# Interface edits to an antibody Fv against a Triparma SCP2 domain-containing protein

Target, an SCP2 domain-containing protein from Triparma (possibly a single domain of it): MSNVDAIFLKIKEALISSNGAKLTRKFPGSCKFIVDCKGSTKILRISLKAKPIVVETGGDAEEKSDLVVTCSDDTFVKLFDGSLKPQQAFVKKLIKIKGKMSLAMKLQAVVKGVRMYGTRAKL

Starting Fv (chains numbered sequentially; residues without a VH or VL prefix are the target's): VH: QVQLVQSGAEVKKPGSSVKVSCKASGGSFSSYFISWVRQAPGQGLEWMGGIFPAWGIINYAQKFQGRVTITADESTSTAYMELSSLRSEDTAVYYCARMGTDDSDKEFWGQGTLVTVSS VL: DIQMTQSPSSLSASVGDRVTITCRASQSIDRLLNWYQQKPGKAPKLLIYAADGLESGVPSRFSGSGSGTDFTLTISSLQPEDFATYYCQQDDVFPFTFGQGTKVEIK

Predicted starting complex, target first:
């Protein structure tokens, strides 16, 4: 299991947990992560707009999301281990953002919530 | 605790400009969205614009486009709102607000700055 | 710009009353709707975020509901400190517009 696959699983577990409702309030929208894994592409799609929360790997590249975040696997790992904030990654051009910038501003809350889930539960 | 401290009240003539400051005490602005909101006497709240330095966001309400400039100085943790070509209808209390990012990082508002425009 | 229309513009109520204030957006804003309380001479105070999320330190008698275009703030049992003006605000799309406000007065 790659580090990216492990993080995708952790995101799913955090979002479907009892804390998922709090994350829905912090990021009420849909987001697609497109992660370049050294020549292959891994995609995670999340939707926090309605209950139940939807978290799915893969999918159609043309499927619309409110926000699309594109980055390398190394950057993706840093976002979710806490060594890099999403806003810092954007300034450094380590992530590419398409879509609603008002939702992009809320990414930190989701990333932190997923990371804190691992801290409390066991990472 | 974070406090947002704004500059003092100002009396201005029509056609001039005003620059209101908003300093974060015990915090910073670079990783936060800062809104500017005004309230004319006896009236409701009016969103003027905002800045998020880390995301490179600067946005102004269309009503103020061309007259308002919002900036932030990370080294001093201070945001600024400058409104030019002042008119009597610009008489208002001007607020800055730092938006929260999560449960541990609350939204804070400045105390407000009264700007009076009169001849 | 998204127009936010509050109703009513004012209301009179007694301590203990259930108070309901509505807010309508001119287009869907999903659940990206905040409610603020403002007392005279004071800055606004955030009560509700994302339509139904209670801000830390806000009493549980305040609740919010709605999605899309129609939103409601409810005070289940009005207290003396709740006499204030209430504003909705959308934070979905710039500019982050406010409603016109609802003044809640003592009967």
């Amino acid at each position: 299991m790659s580090n990216v696959d492990a993080i995708f699983l952790k995101i799913k577990e955090a979002l479907i947990s009892s804390n998922g409702a709090k994350l829905t309030r912090k990021f009420p929208g849909s987001c697609k992560f497109i992660v370049d894994c050294k020549g292959s592409t891994k995609i995670l799609r999340i939707s926090l707009k309605a209950k139940p929360i939807v978290v799915e790997t893969g999918g159609d590249a043309e499927e619309k999301s409110d926000l699309v975040v594109t980055c390398s696997d190394d950057t993706f790992v840093k976002l979710f281990d806490g060594s890099l904030k999403p806003q810092q990654a954007f300034v450094k051009k380590l992530i590419k953002i398409k879509g609603k910038m008002s939702l992009a501003m809320k990414l930190q809350a989701v990333v932190k919530g997923v990371r804190m889930y691992g801290t409390r539960a066991k990472l | 605790q974070v406090q947002l401290v704004q500059s003092g009240a100002e009396v201005k003539k029509p056609g001039s400009s005003v620059k209101v400051s908003c300093k974060a005490s015990g915090g910073s602005f670079s990783s936060y969205f800062i809104s500017w909101v005004r309230q004319a006497p006896g009236q409701g709240l009016e969103w003027m614009g905002g800045i998020f330095p880390a995301w490179g966001i600067i946005n102004y309400a269309q009503k103020f486009q061309g007259r308002v400039t919002i900036t932030a100085d990370e080294s001093t943790s201070t945001a600024y709102m400058e409104l030019s070509s002042l008119r009597s209808e610009d008489t208002a209390v001007y607020y800055c607000a730092r938006m929260g990012t999560d449960d541990s990082d609350k939204e804070f508002w400045g105390q407000g700055t009264l700007v009076t425009v009169s001849s | 710009d998204i127009q936010m229309t509050q109703s009513p513009s004012s209301l009179s109520a007694s301590v203990g009353d259930r108070v309901t204030i509505t807010c309508r957006a001119s287009q869907s804003i999903d659940r990206l709707l905040n409610w603020y309380q403002q007392k005279p001479g004071k800055a606004p105070k955030l009560l509700i975020y994302a339509a139904d999320g209670l801000e830390s330190g806000v009493p549980s008698r305040f609740s919010g509901s709605g999605s899309g275009t129609d939103f409601t703030l409810t005070i289940s049992s009005l207290q003396p400190e709740d006499f204030a003006t209430y504003y909705c605000q959308q934070d979905d799309v710039f500019p982050f517009t406010f409603g016109q406000g609802t003044k809640v007065e003592i009967k």

All structures and binding effects described here were predicted by computation, and none was measured experimentally.

## Trial 1

VL G53A underperformed the starting design, the first incumbent, in silico. VL Gly53, in CDR-L2, had only grazed Arg25, and the variant could not be placed reliably on the target. So marginal a contact did not explain the cost of an added methyl group.

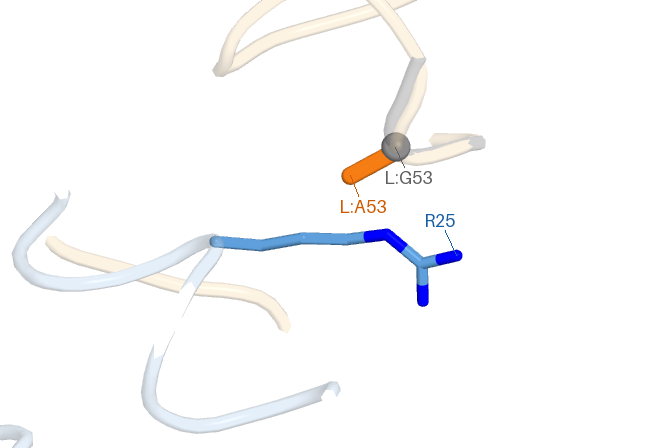
VL G53A near Arg25, overlaid on the earlier pose, with the old side chain gray, the new one orange and target residues blue. In every panel, a dashed line is a polar contact in that particular model; only those that persist from model to model count as bonds in the text.

## Trial 2

VH D102Q underperformed the incumbent in silico. VH Asp102, in CDR-H3, had rested against Lys112 and formed a salt bridge with it. The variant's pose was uncertain, but a neutral amide cannot replace that charge pairing, which probably accounted for the decline.

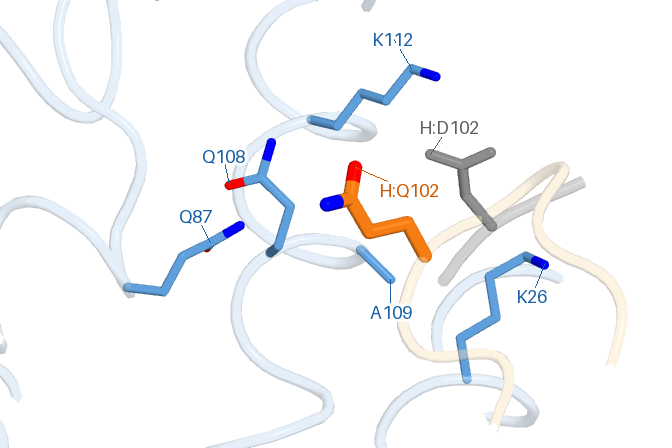
VH D102Q with Lys26, Gln87, Gln108, Ala109 and Lys112.

## Trial 3

With VL D91N, the Fv underperformed in silico. VL Asp91, in CDR-L3, had formed a salt bridge with Lys106, and no dependable pose emerged for the variant. Asparagine is nearly the same size and shape, so the missing charge was the likeliest cause.

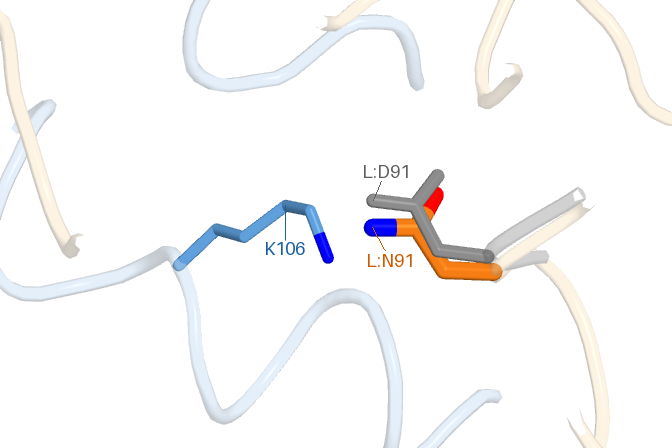
VL D91N beside Lys106.

## Trial 4

VH S31D outperformed the incumbent in silico and replaced it. In CDR-H1, VH Ser31 had brushed Gln87, whereas the aspartate lay loosely near Lys85, Gln87 and Gln88. Elsewhere, VH Trp55 lost contact with Ile95. Attraction to Lys85 may have helped, although no salt bridge was modelled.

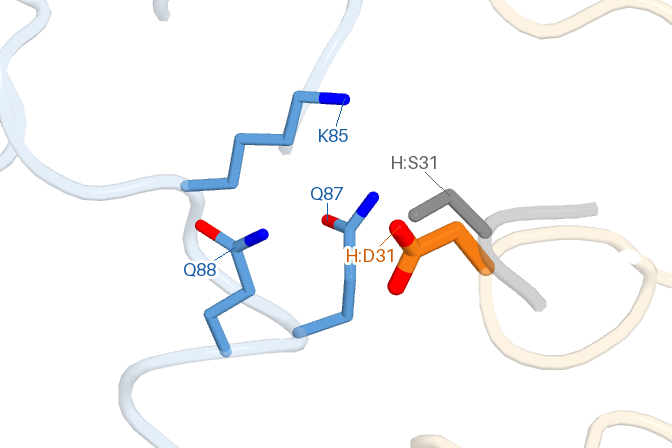
VH S31D with Lys85, Gln87 and Gln88.

## Trial 5

VL F94H underperformed the incumbent by a wide margin in silico. VL Phe94, in CDR-L3, had packed against Ser102, and the histidine variant had no well-defined pose. A smaller, more polar ring may have been a poor substitute for phenyl against this helix.

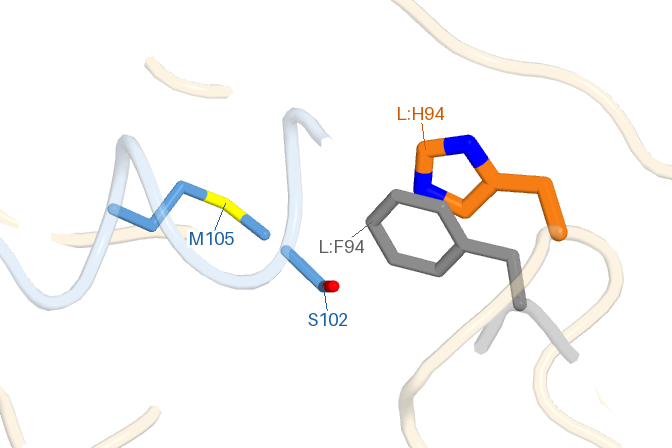
VL F94H with Ser102 and Met105.

## Trial 6

VL F94Y also underperformed heavily in silico. Tyrosine retained the ring that had lain against Ser102 and added only a hydroxyl, yet the pose again became uncertain. Together, the two substitutions suggested that this site disfavored polar groups on the ring.

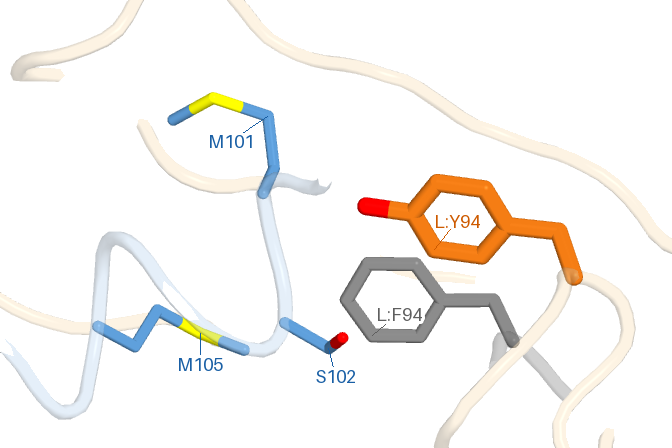
VL F94Y with Met101, Ser102 and Met105.

## Trial 7

The combination VH D31G + VH A54G + VL D91P greatly underperformed in silico. It removed the aspartate near Lys85, Gln87 and Gln88, the CDR-H2 methyl that had touched Gln87, and the carboxylate paired with Lys106. Glycine can also loosen a loop, while proline constrains it. No reliable pose was obtained, and the loss could not be assigned to one edit.

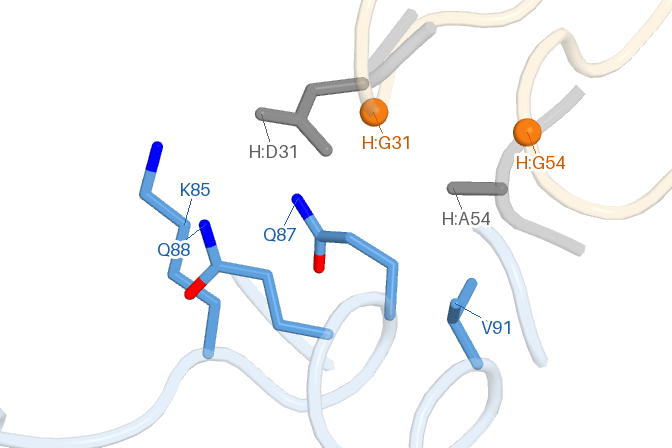
VH D31G and VH A54G, overlaid on the earlier pose, with Lys85, Gln87, Gln88 and Val91.

## Trial 8

VL R31K underperformed the incumbent in silico. VL Arg31, in CDR-L1, had hydrogen-bonded to the backbone of Thr24 and Leu48 and lain against Pro28. The variant's placement was unresolved. Lysine kept the charge but presumably could not match the reach and flat bonding surface of the guanidinium group.

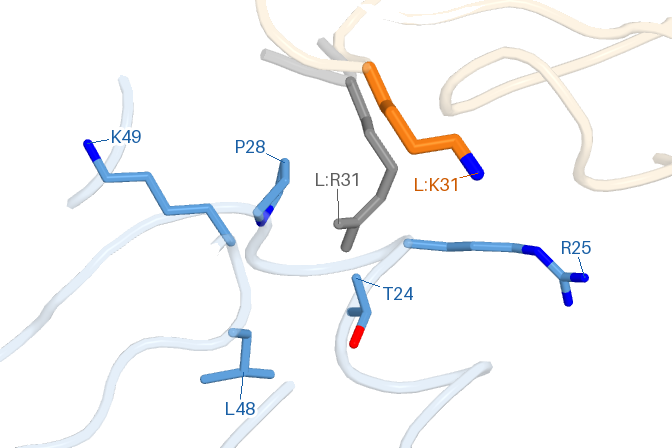
VL R31K with Thr24, Arg25, Pro28, Leu48 and Lys49.

## Trial 9

VL V93D greatly outperformed the incumbent in silico and was carried forward. Both valine and aspartate at this CDR-L3 position only skimmed Ser102. Meanwhile, VH Ser104 lost its hydrogen bond to Lys112, and VL Arg31 left Pro28. These contacts did not explain the gain, though an added negative charge near Lys100 was plausibly favorable.

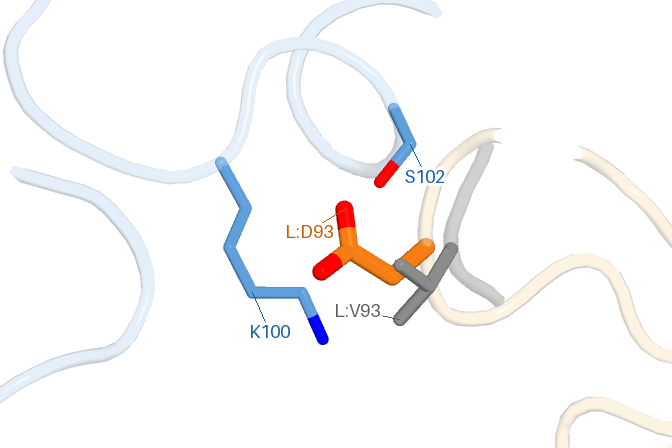
VL V93D with Lys100 and Ser102.

## Trial 10

VH W55Y + VL D30Y + VL R31Y outperformed the incumbent in silico and succeeded it. In CDR-H2, VH Tyr55 kept the tryptophan's contacts with Pro86, Gln87, Phe90, Ile97, Met101 and Ala104, lost Met105, and added a hydrogen bond to the Gln87 backbone. In CDR-L1, VL Tyr30 stayed against Lys49 and gained Pro28, giving up the aspartate's bond to the target's Ala50 backbone. VL Tyr31 lay against Arg25, whereas the arginine had touched Ala50 and bonded to the Leu48 backbone.

Elsewhere, VH Asp31 settled against Gln87 and hydrogen-bonded to it and to Gln88. VL Tyr49 left Arg25, and the salt bridge between VL Asp91 and Lys106 disappeared. Aromatic rings can pack well on proline and long basic side chains, but the individual contributions were not separated.

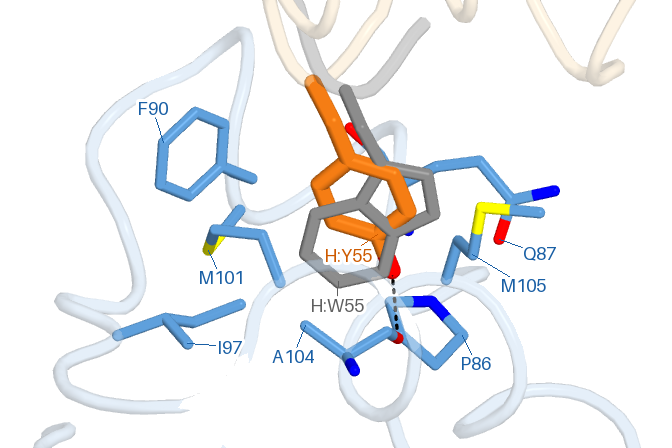
VH W55Y with Pro86, Gln87, Phe90, Ile97, Met101, Ala104 and Met105.

## Trial 11

In silico, VH F33V + VH F52W + VL D92W underperformed severely. VH Phe33 (CDR-H1) and VH Phe52 (CDR-H2) had both packed on Met105, the latter also on Gln87. VL Asp92 (CDR-L3) had paired with Lys100 and bonded to Ser102 through its own backbone. The variant could not be positioned with confidence. Resizing both side chains around Met105 or adding bulk in CDR-L3 could each have disturbed the fit.

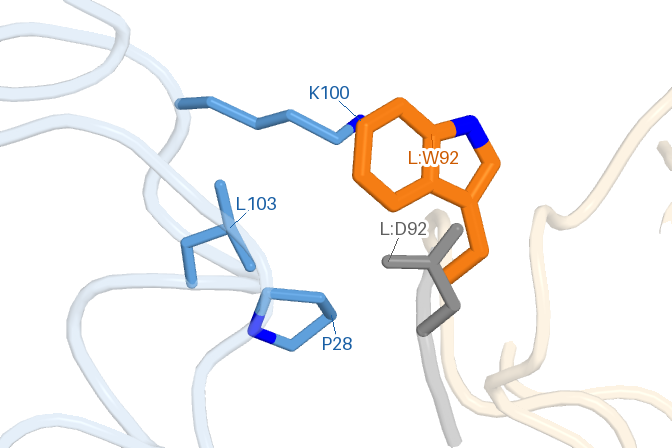
VL D92W with Pro28, Lys100 and Leu103.

## Trial 12

VH F33R + VH D103E + VL D93N underperformed the incumbent by a large margin in silico. VH Arg33 still touched Met105. VH Glu103, in CDR-H3, formed a salt bridge with Lys26, which the aspartate had scarcely reached in the incumbent. VL Asn93 exchanged contact with Lys100 for a hydrogen bond to Ser102. However, VH Thr101 lost its packing on Gln108 and its backbone bond with Ala109, and VH Asp102 lost its bond to Gln108. Those losses, with a more positive charge facing a lysine-rich surface, may have outweighed the new bonds.

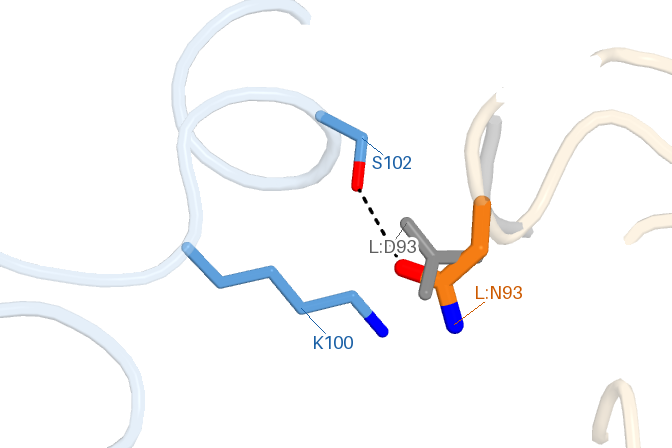
VL D93N with Lys100 and Ser102.

## Trial 13

The single edit VH Y55L sharply underperformed in silico. VH Tyr55 had spanned Pro86, Gln87, Phe90, Ile97, Met101 and Ala104 and bonded to the Gln87 backbone, whereas leucine reached only Phe90 and Met105. VH Asp31 also lost its hold on Gln87 and Gln88. Hydrophobicity alone appeared insufficient, since this broad patch had been covered far more fully by either aromatic residue.

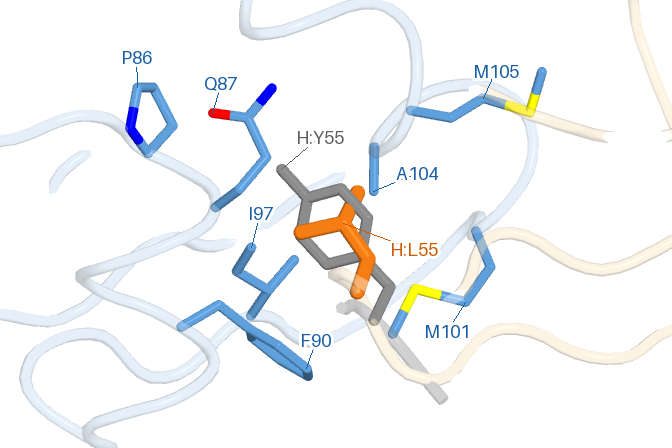
VH Y55L with Pro86, Gln87, Phe90, Ile97, Met101, Ala104 and Met105.

## Trial 14

VL L32Q + VL G53S + VL D92L outperformed the incumbent in silico and was retained. In CDR-L1, VL Leu32 had packed on Pro28 and Lys106. The glutamine kept Pro28 and hydrogen-bonded to Lys106 and the Arg25 backbone. VL Leu92 gave up the aspartate's bonds to Lys100 and Ser102 and packed on Pro28. Neither glycine nor serine at VL position 53 made a stable contact.

In addition, VL Tyr30 gained contact with Arg25 and a bond to the Leu48 backbone, and VL Asp91 recovered its salt bridge with Lys106. Nonpolar cover on Pro28 with polar partners around it may explain the gain, though no edit was tested alone.

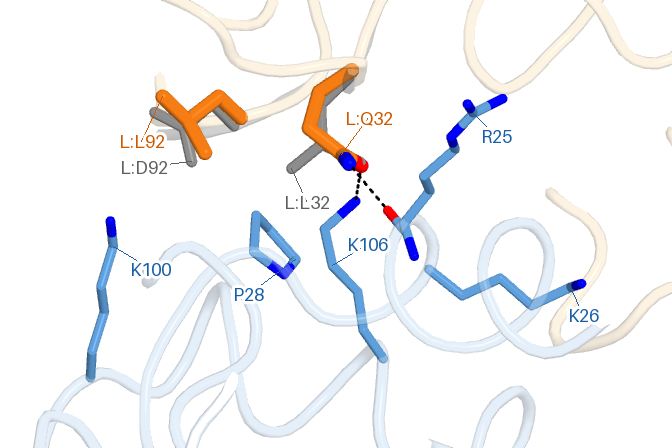
VL L32Q and VL D92L with Arg25, Lys26, Pro28, Lys100 and Lys106.

## Final design and target preferences

The design from trial 14 was the best overall and far outperformed the start in silico, with a confidently predicted interface. It carried VH S31D + VH W55Y + VL D30Y + VL R31Y + VL L32Q + VL G53S + VL D92L + VL V93D.

Final Fv: VH: QVQLVQSGAEVKKPGSSVKVSCKASGGSFSDYFISWVRQAPGQGLEWMGGIFPAYGIINYAQKFQGRVTITADESTSTAYMELSSLRSEDTAVYYCARMGTDDSDKEFWGQGTLVTVSS VL: DIQMTQSPSSLSASVGDRVTITCRASQSIYYQLNWYQQKPGKAPKLLIYAADSLESGVPSRFSGSGSGTDFTLTISSLQPEDFATYYCQQDLDFPFTFGQGTKVEIK

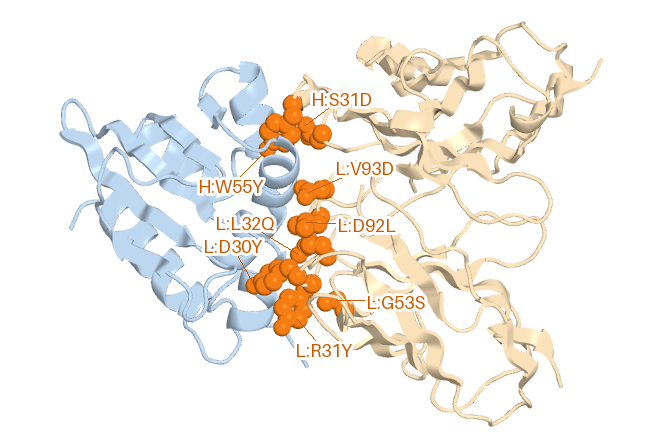
The final complex, with the target pale blue, the Fv pale orange and side chains differing from the start as orange spheres.

The predictions favored an aromatic core. VH Tyr55 covered the patch around Phe90, Ile97 and Met101, while VH Phe33, VH Phe52, VH Ile57 and VL Phe96 surrounded Met105, and VL Phe94 rested on Ser102.

Around this core, they favored acidic partners for the target's basic residues: VH Asp102 for Lys112, VH Asp103 for Lys26, VL Asp52 for Arg25, VL Asp91 for Lys106 and, in the final model, VL Asp93 for Lys100. VH Asp31 suited Gln87 and Gln88. Near Arg25 and Pro28, the preferred arrangement combined tyrosines at VL positions 30 and 31, glutamine at 32 and leucine at 92, although these were only tested in groups.

The predictions argued against neutralizing VH Asp102 or VL Asp91, placing a polar ring at VL position 94, or shrinking VH position 55 to leucine.